# A nanobody against a bacterial LprI-like domain

The target is a bacterial lysozyme inhibitor LprI-like N-terminal domain-containing protein: MMLPRVLASVVLWAGICGAATAFDRKDEGIDCAHPTTTMESDLCASDVAAAADAELNTVYAQARQQLRTPDHGGSCSYCGEAEQQLVLAQRAWMQLRDHDCNAVYALNSDGTARNGAQMRCLTTLARDRTRQLREFYELL

The starting binder is a nanobody of 115 residues: QVQLVESGGGLVQAGGSLRLSCAASGFTFFLYAMAWYRQAPGKEREWVAAISHDGSSTKYADSVKGRFTISRDNAKNTVYLQMNSLKPEDTAVYYCYVFIFGDYWGQGTQVTVSA

In silico complex, binder last:
């Protein structure tokens, strides 16, 4: 019997795959504080976007957990409905983010700036959504 | 809509090789790490390998290290699992996986390794 459920490592999954490696490219010879090519700049920007998305996922999980097991008095008549709507809202938000940032990519399609513009869009929208969820659900 | 479609499974003799593919759609693929899991008959699904969003970092279960290689092609929205030196113990349904505010799984592809 035993613990190391792979699902218990879900936080590690996000860390393995996104946040944990987001800014460390030394083994590839890339200094993300001072990238020297468009390719390096785009790789580093993708790390920032992935890290912002991973943080949003953490805050979203916190909001869902709060709605499942409220701490104050243990009673919340409509928290089940609120969680259902939060799940739907986050799915809709992901579609909005992808379309907005695909539009930004298309707008910049005649140059080398399009990848960076898309990645800044993805980062901005993830950080905005994180701020919204912290405010809506009073998370710290 | 997030969709993951695996392919490349089949029947192979012990010591042989297979390459699995997972075609991804419905999300911004290059933001997300990907993983392979497998489930043998009568057993729980177990993690096999994972790859970072841009392919620069990989991790493997001890049972497959040195034999399996995970890779991805972000231009094709596809993740791969190259399986070498296959053993009967590798017989399982192999699933592609991504976590995007929740778990998403493919339908799986059967790998059968005969003695």
């Amino acid at each position: 019997m035993m613990l190391p459920r792979v699902l218990a490592s879900v936080v590690l999954w996000a860390g393995i795959c996104g946040a944990a490696t987001a800014f460390d490219r030394k083994d590839e010879g890339i200094d993300c504080a001072h990238p020297t090519t468009t390719m390096e700049s785009d790789l580093c920007a993708s790390d920032v976007a992935a890290a912002a998305d991973a943080e949003l996922n953490t805050v979203y999980a916190q909001a869902r957990q709060q709605l499942r097991t409220p701490d104050h008095g243990g009673s919340c008549s409509y928290c089940g409905e609120a969680e259902q709507q939060l799940v739907l809202a986050q799915r809709a938000w992901m579609q909005l983010r992808d379309h907005d940032c695909n539009a930004v990519y298309a707008l910049n399609s005649d140059g080398t700036a399009r990848n960076g513009a898309q990645m800044r869009c993805l980062t901005t929208l993830a950080r905005d959504r994180t701020r919204q969820l912290r405010e809506f659900y009073e998370l710290l | 809509q997030v969709q993951l479609v695996e392919s490349g499974g089949g029947l192979v003799q012990a010591g042989g090789s297979l390459r699995l593919s997972c075609a991804a759609s419905g999300f911004t693929f290059f933001l997300y790490a990907m993983a392979w899991y497998r489930q043998a008959p009568g057993k729980e699904r177990e993690w096999v390998a994972a790859i970072s969003h841009d392919g620069s970092s990989t991790k493997y279960a001890d049972s497959v290290k040195g034999r399996f290689t995970i890779s991805r092609d972000n231009a094709k929205n596809t993740v791969y699992l190259q399986m070498n030196s296959l053993k009967p113990e590798d017989t399982a349904v192999y699933y592609c996986y991504v976590f995007i505010f929740g778990d998403y799984w493919g339908q799986g592809t059967q790998v059968t390794v005969s003695a």

Residues are numbered sequentially along each chain, without an antibody numbering scheme. Every structure and every effect on binding described here is computed, not measured.

The site is mostly helical, and all three binding loops of the nanobody reach it. CDR1 lies against target A49, D53, R97, D98, Q118, M119 and L122. CDR2 meets target I16, R25, S46, D47 and A50, while CDR3 reaches target V10, L56, N57, Y60, Q90 and W93. Each trial makes one mutation in the working design, meaning the best design so far, and is judged against it.

## CDR1 and its neighbour CDR2

True or false: L to V at binder position 31 boosts the predicted affinity for the target?

Result: False; predicted affinity falls sharply. L31 rests against target A49 and L122, whereas valine only grazes these and target A50, and the binder shifts. Valine is still hydrophobic but is a carbon shorter, so this spot probably needs the reach of leucine. We keep L31.

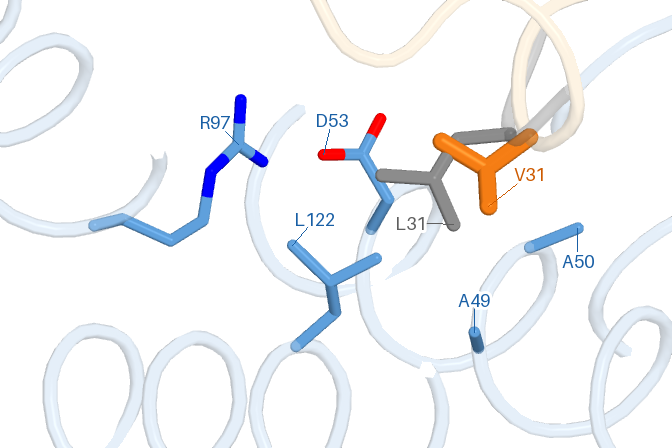
L to V at position 31, with the old side chain in gray, the new one in orange, and target residues including A49, A50 and L122 in blue. The close-ups each come from a single predicted structure, whose polar contacts are dashed; the text counts only contacts that most of the models share.

Does T to F at position 28 make this a weaker binder in the prediction?

Result: Not weaker, just about equivalent. T28 forms a hydrogen bond with target D98. Phenylalanine instead lies against target D98, N102, Q118 and L122, while the pose shifts and binder F30 loses its contact with target Q118. The gains and losses may simply cancel, and T28 stays.

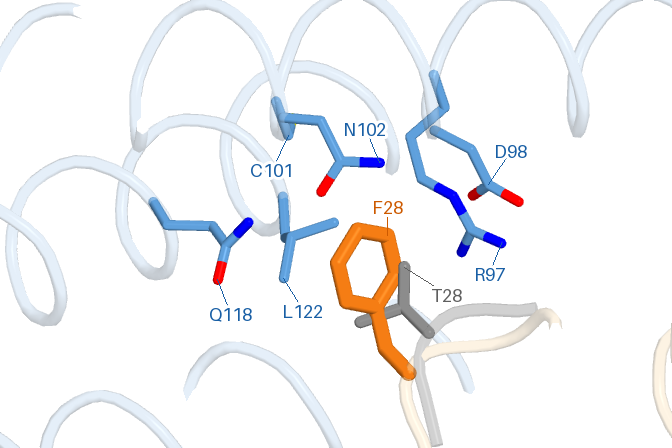
T to F at position 28, with target D98, N102, Q118 and L122.

Can you tell me whether I to M at position 51 improves the computed affinity?

Result: No, it holds about steady. I51 has no lasting contact with the target, and methionine only brushes target W13. Exchanging one hydrophobic side chain for another at the margin of the site seems to matter little, so the working design is unchanged.

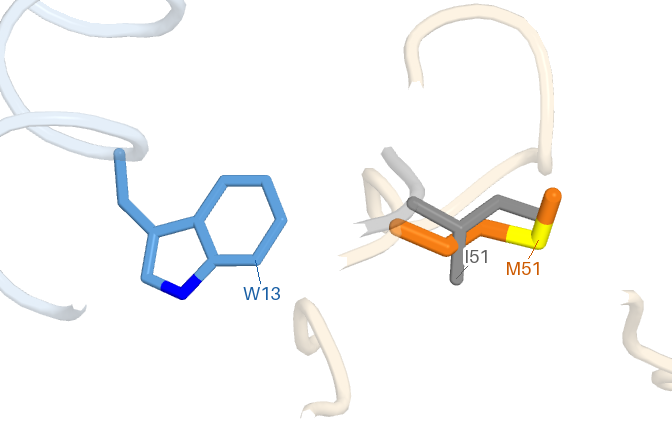
I to M at position 51, with target W13.

True or false: Y to K at position 32 raises the modelled affinity?

Result: False; it goes far down. Y32 lies against target D53 and forms hydrogen bonds with both D53 and target R97. Lysine makes a salt bridge with D53, but the binder adopts a different pose. A tyrosine hydroxyl can donate and accept hydrogen bonds, which plausibly suits this pairing of acid and base better than a positive charge does. We keep Y32.

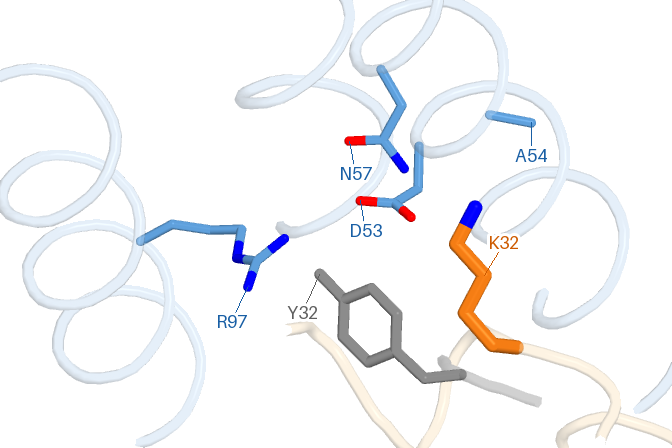
Y to K at position 32, with target D53, A54, N57 and R97.

Might S to N at binder position 57 weaken the predicted binding?

Result: No, it comes out much the same. The serine makes no consistent contact, while asparagine settles against target W13. An added contact evidently need not bring an advantage, and S57 remains.

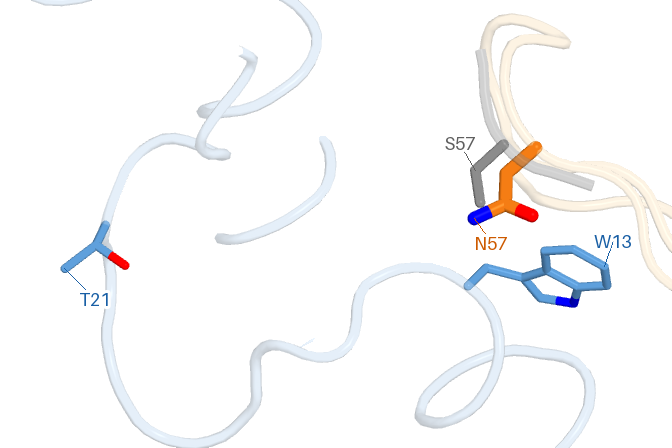
S to N at position 57, with target W13 and T21.

## CDR3 and the start of CDR1

Would you say that F to N at position 101 improves the expected affinity?

Result: No, it drops steeply. The F101 ring nestles among target L56, N57, Y60, Q90 and W93, and its backbone forms a hydrogen bond with N57. With asparagine the binder sits differently, and the new residue bonds to target T58 instead. A small polar amide is probably a poor substitute on this partly aromatic surface. F101 stays.

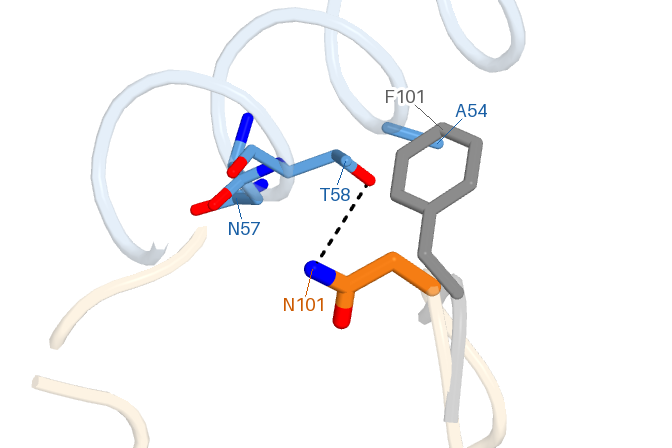
F to N at position 101, with the old binder laid onto the new pose beside target A54, N57 and T58.

True or false: F to D at position 101 boosts the computed affinity?

Result: False; it falls a long way. The aspartate variant cannot be placed on the target with confidence, so we have no new contacts to read. We can infer a cost from removing the ring beside target L56, Y60 and W93 and offering a charge that prefers water. The mutation is dropped.

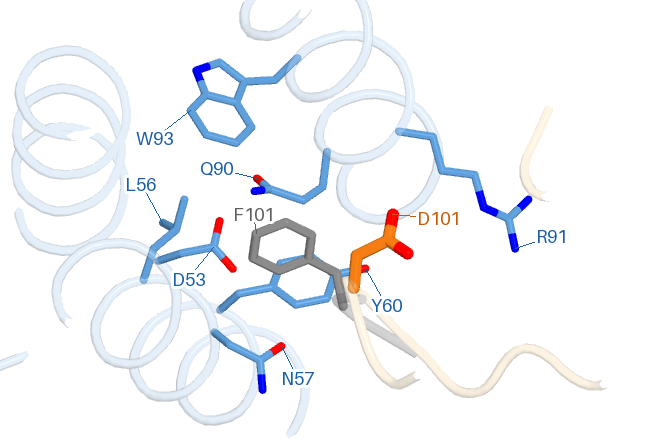
F to D at position 101, with the variant laid onto the earlier pose beside target L56, N57, Y60, Q90 and W93.

Is the binder predicted to be weaker with T to R at position 28?

Result: Yes, much weaker. You might expect arginine to turn the hydrogen bond with target D98 into a salt bridge, but no reliable pose emerges. Phenylalanine is tolerated here, so bulk alone is an unlikely cause. Charge or flexibility may matter, though the contacts cannot tell us. We keep T28.

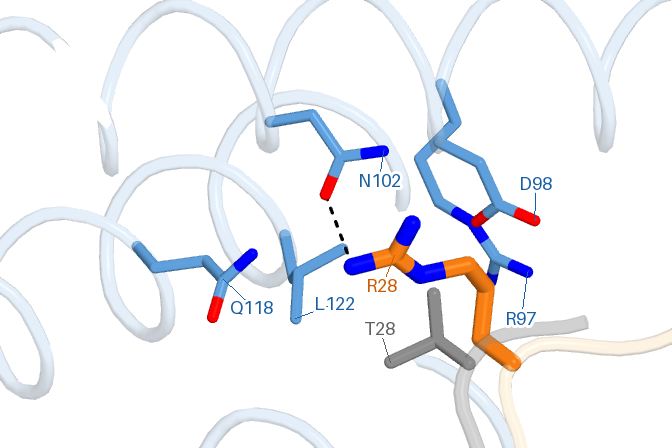
T to R at position 28, with target R97, D98, N102, Q118 and L122.

Does F to T at position 27 improve the modelled affinity?

Result: No, it drops greatly. F27 only grazes target D98, yet with threonine the placement of the binder becomes uncertain. So slight a contact does not explain the loss. Perhaps the ring supports the shape of CDR1 from within, as it often does in antibody domains. F27 is retained.

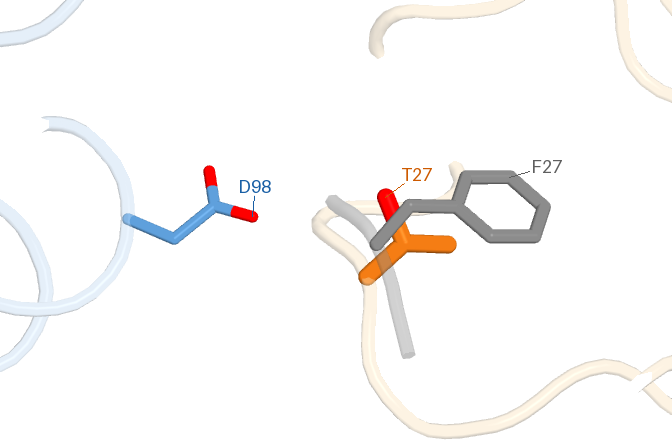
F to T at position 27, with target D98.

True or false: F to M at position 101 strengthens the predicted binding?

Result: False; predicted binding is far weaker. Where phenylalanine fits against target L56, Y60 and W93, methionine yields no trustworthy arrangement. Since methionine is also hydrophobic, this suggests that the patch wants the flat, rigid shape of a ring as well as a nonpolar surface. We keep F101.

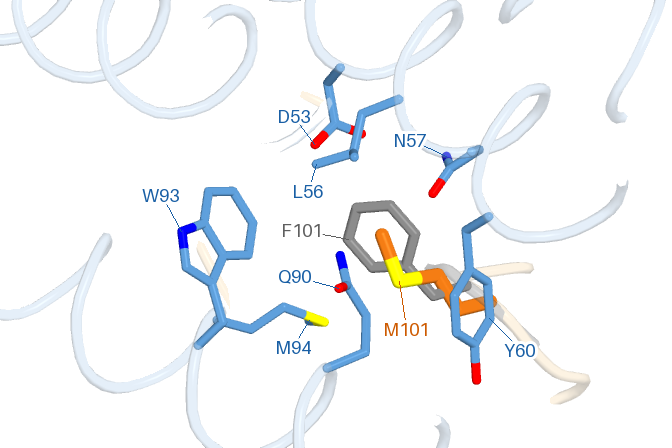
F to M at position 101, with target L56, N57, Y60, Q90 and W93.

## Along CDR2

Do you suppose I to W at position 51 makes the computed binding weaker?

Result: Not weaker, but roughly equal. Neither isoleucine nor tryptophan holds a stable contact with the target, although the pose shifts and binder F30 parts from target Q118. As with methionine, this position appears to contribute little directly. I51 stays.

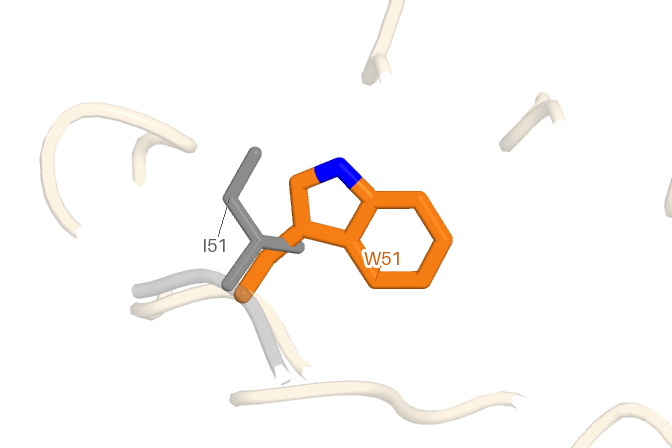
I to W at position 51, with no target residue close enough to be drawn.

Who can tell me whether H to Y at position 53 improves the predicted affinity?

Result: It does not; predicted affinity is about level. Binder H53 sits against target S46, D47 and A50, with a hydrogen bond to D47. In a shifted pose, tyrosine keeps that bond and the A50 contact, and also leans on target A20 and bonds to its backbone. Elsewhere, binder Y97 gains contact with target L12 while binder K59 loses target I16. This looks like an even trade, and H53 remains.

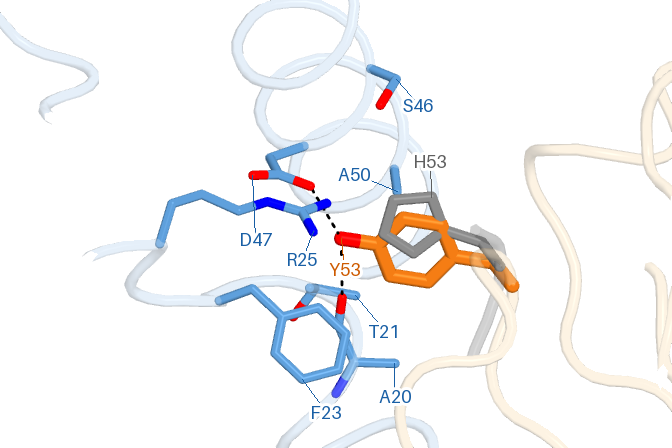
H to Y at position 53, with target A20, S46, D47 and A50.

## CDR3 and its base

True or false: I to M at position 100 boosts the expected affinity?

Result: True, expected affinity goes up. I100 only skims target M94, whereas methionine packs against it, and binder F101 now touches M94 too. The longer, unbranched side chain probably reaches a nonpolar surface that isoleucine cannot cover. M100 joins the working design.

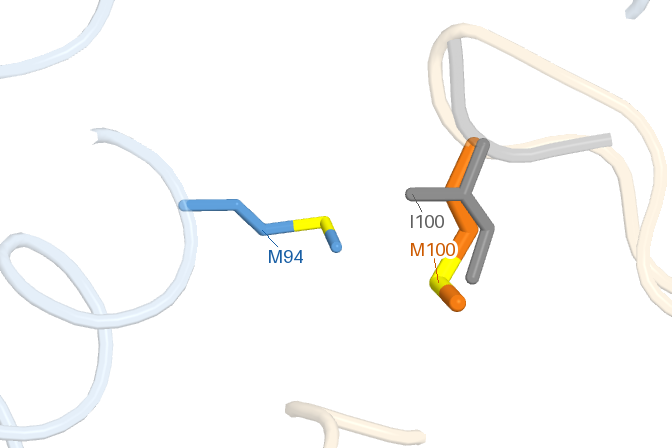
I to M at position 100, with target M94.

With M100 in place, does F to L at position 101 weaken the modelled binding?

Result: Yes, by a wide margin. F101 now contacts target L56, N57, Y60, Q90, W93 and M94, while the leucine variant has no dependable pose. Like methionine at this position, leucine is hydrophobic without being aromatic, which strengthens the inference that the ring itself matters. F101 stays.

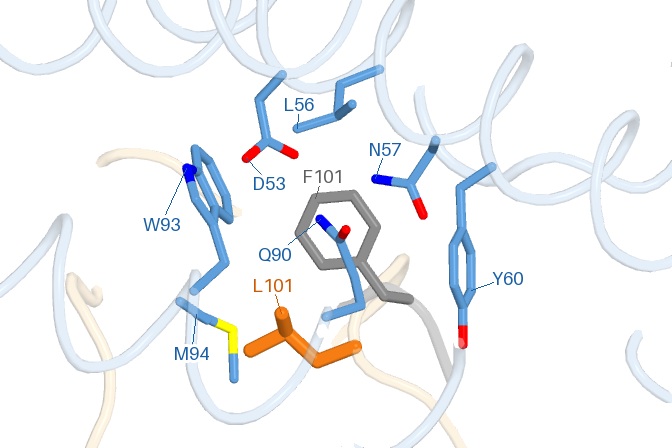
F to L at position 101, with the variant laid onto the earlier pose beside target L56, Y60, W93 and M94.

Could you say whether Y to M at position 97 improves the computed affinity?

Result: No, it drops heavily. In the working design, binder Y97 rests on target L7, but methionine finds no regular partner. The pose shifts, binder F99 picks up target W13, and binder H53 loses target S46. The tyrosine may help to set the angle of the binder as well as supplying its own contact. We keep Y97.

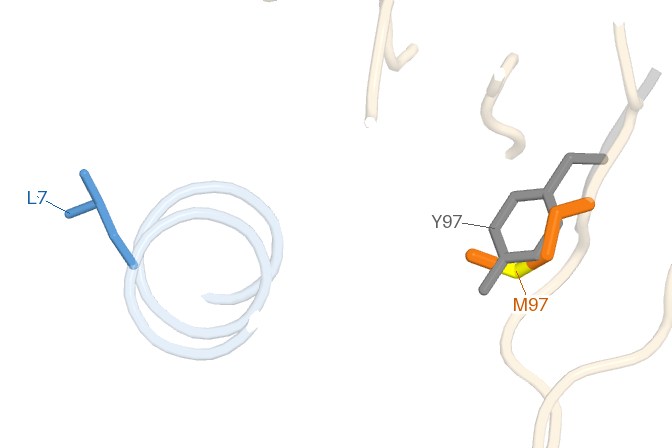
Y to M at position 97, with target L7.

True or false: F to D at position 99 raises the predicted affinity?

Result: True, it rises. In the working design F99 lies against target R5 and L7, whereas aspartate forms a hydrogen bond with target N57. Binder A50 gains contact with target L12, and binder T28 loses a backbone hydrogen bond to target D98. A carboxylate is a good acceptor for an asparagine amide, and that pairing may be worth more than the ring's contacts near the end of the target chain. D99 is carried forward with M100.

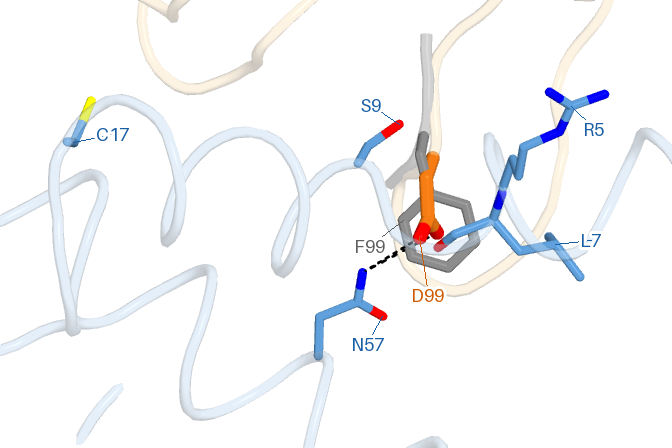
F to D at position 99, with target R5, L7 and N57.

With D99 and M100 beside it, does F to N at position 101 make for a weaker binder in the prediction?

Result: Yes, a far weaker one. F101 still sits among target L56, N57, Y60, Q90 and W93, and this time the asparagine variant has no convincing placement. The neighbouring mutations apparently do not make up for the missing ring, so F101 is kept.

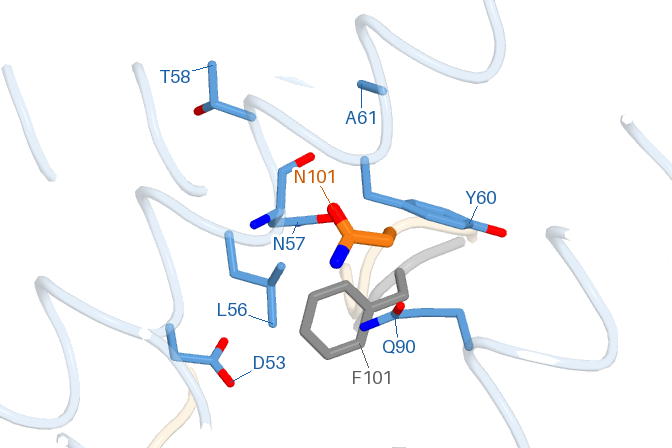
F to N at position 101, with the variant laid onto the earlier pose beside target L56, N57, Y60 and Q90.

## The whole interface

The best design carries I to M at position 100 and F to D at position 99. It is predicted to bind far better than the starting nanobody, and its interface is modelled with confidence.

Its sequence is: QVQLVESGGGLVQAGGSLRLSCAASGFTFFLYAMAWYRQAPGKEREWVAAISHDGSSTKYADSVKGRFTISRDNAKNTVYLQMNSLKPEDTAVYYCYVDMFGDYWGQGTQVTVSA

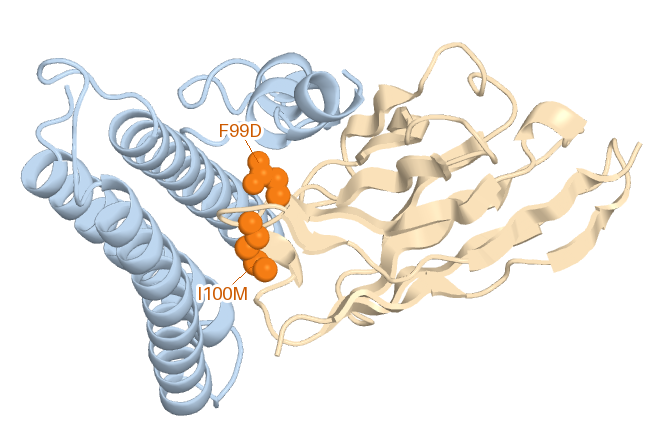
The whole final complex, with the target in pale blue, the binder in pale orange, and the mutated side chains D99 and M100 as orange spheres.

So what does this target want from a binder? In CDR3, the predictions favor phenylalanine at 101 against target L56, Y60 and W93, a flexible hydrophobic methionine at 100 against target M94, and a short hydrogen-bond acceptor, aspartate, at 99 facing target N57. In CDR1 they favor the reach of leucine at 31 toward target A49 and L122, and tyrosine at 32 to link target D53 and R97.

The predictions are more permissive in CDR2, where histidine and tyrosine at 53 both bond to target D47, and the mutations tried at binder positions 51 and 57 make little difference. Position 28 accepts threonine or phenylalanine. What they disfavor is replacing the ring at 101 with a polar, charged or aliphatic side chain, shortening L31, or introducing arginine at 28 or lysine at 32. They also argue against giving up the binder's aromatic F27 and Y97, however modest their contacts with the target appear.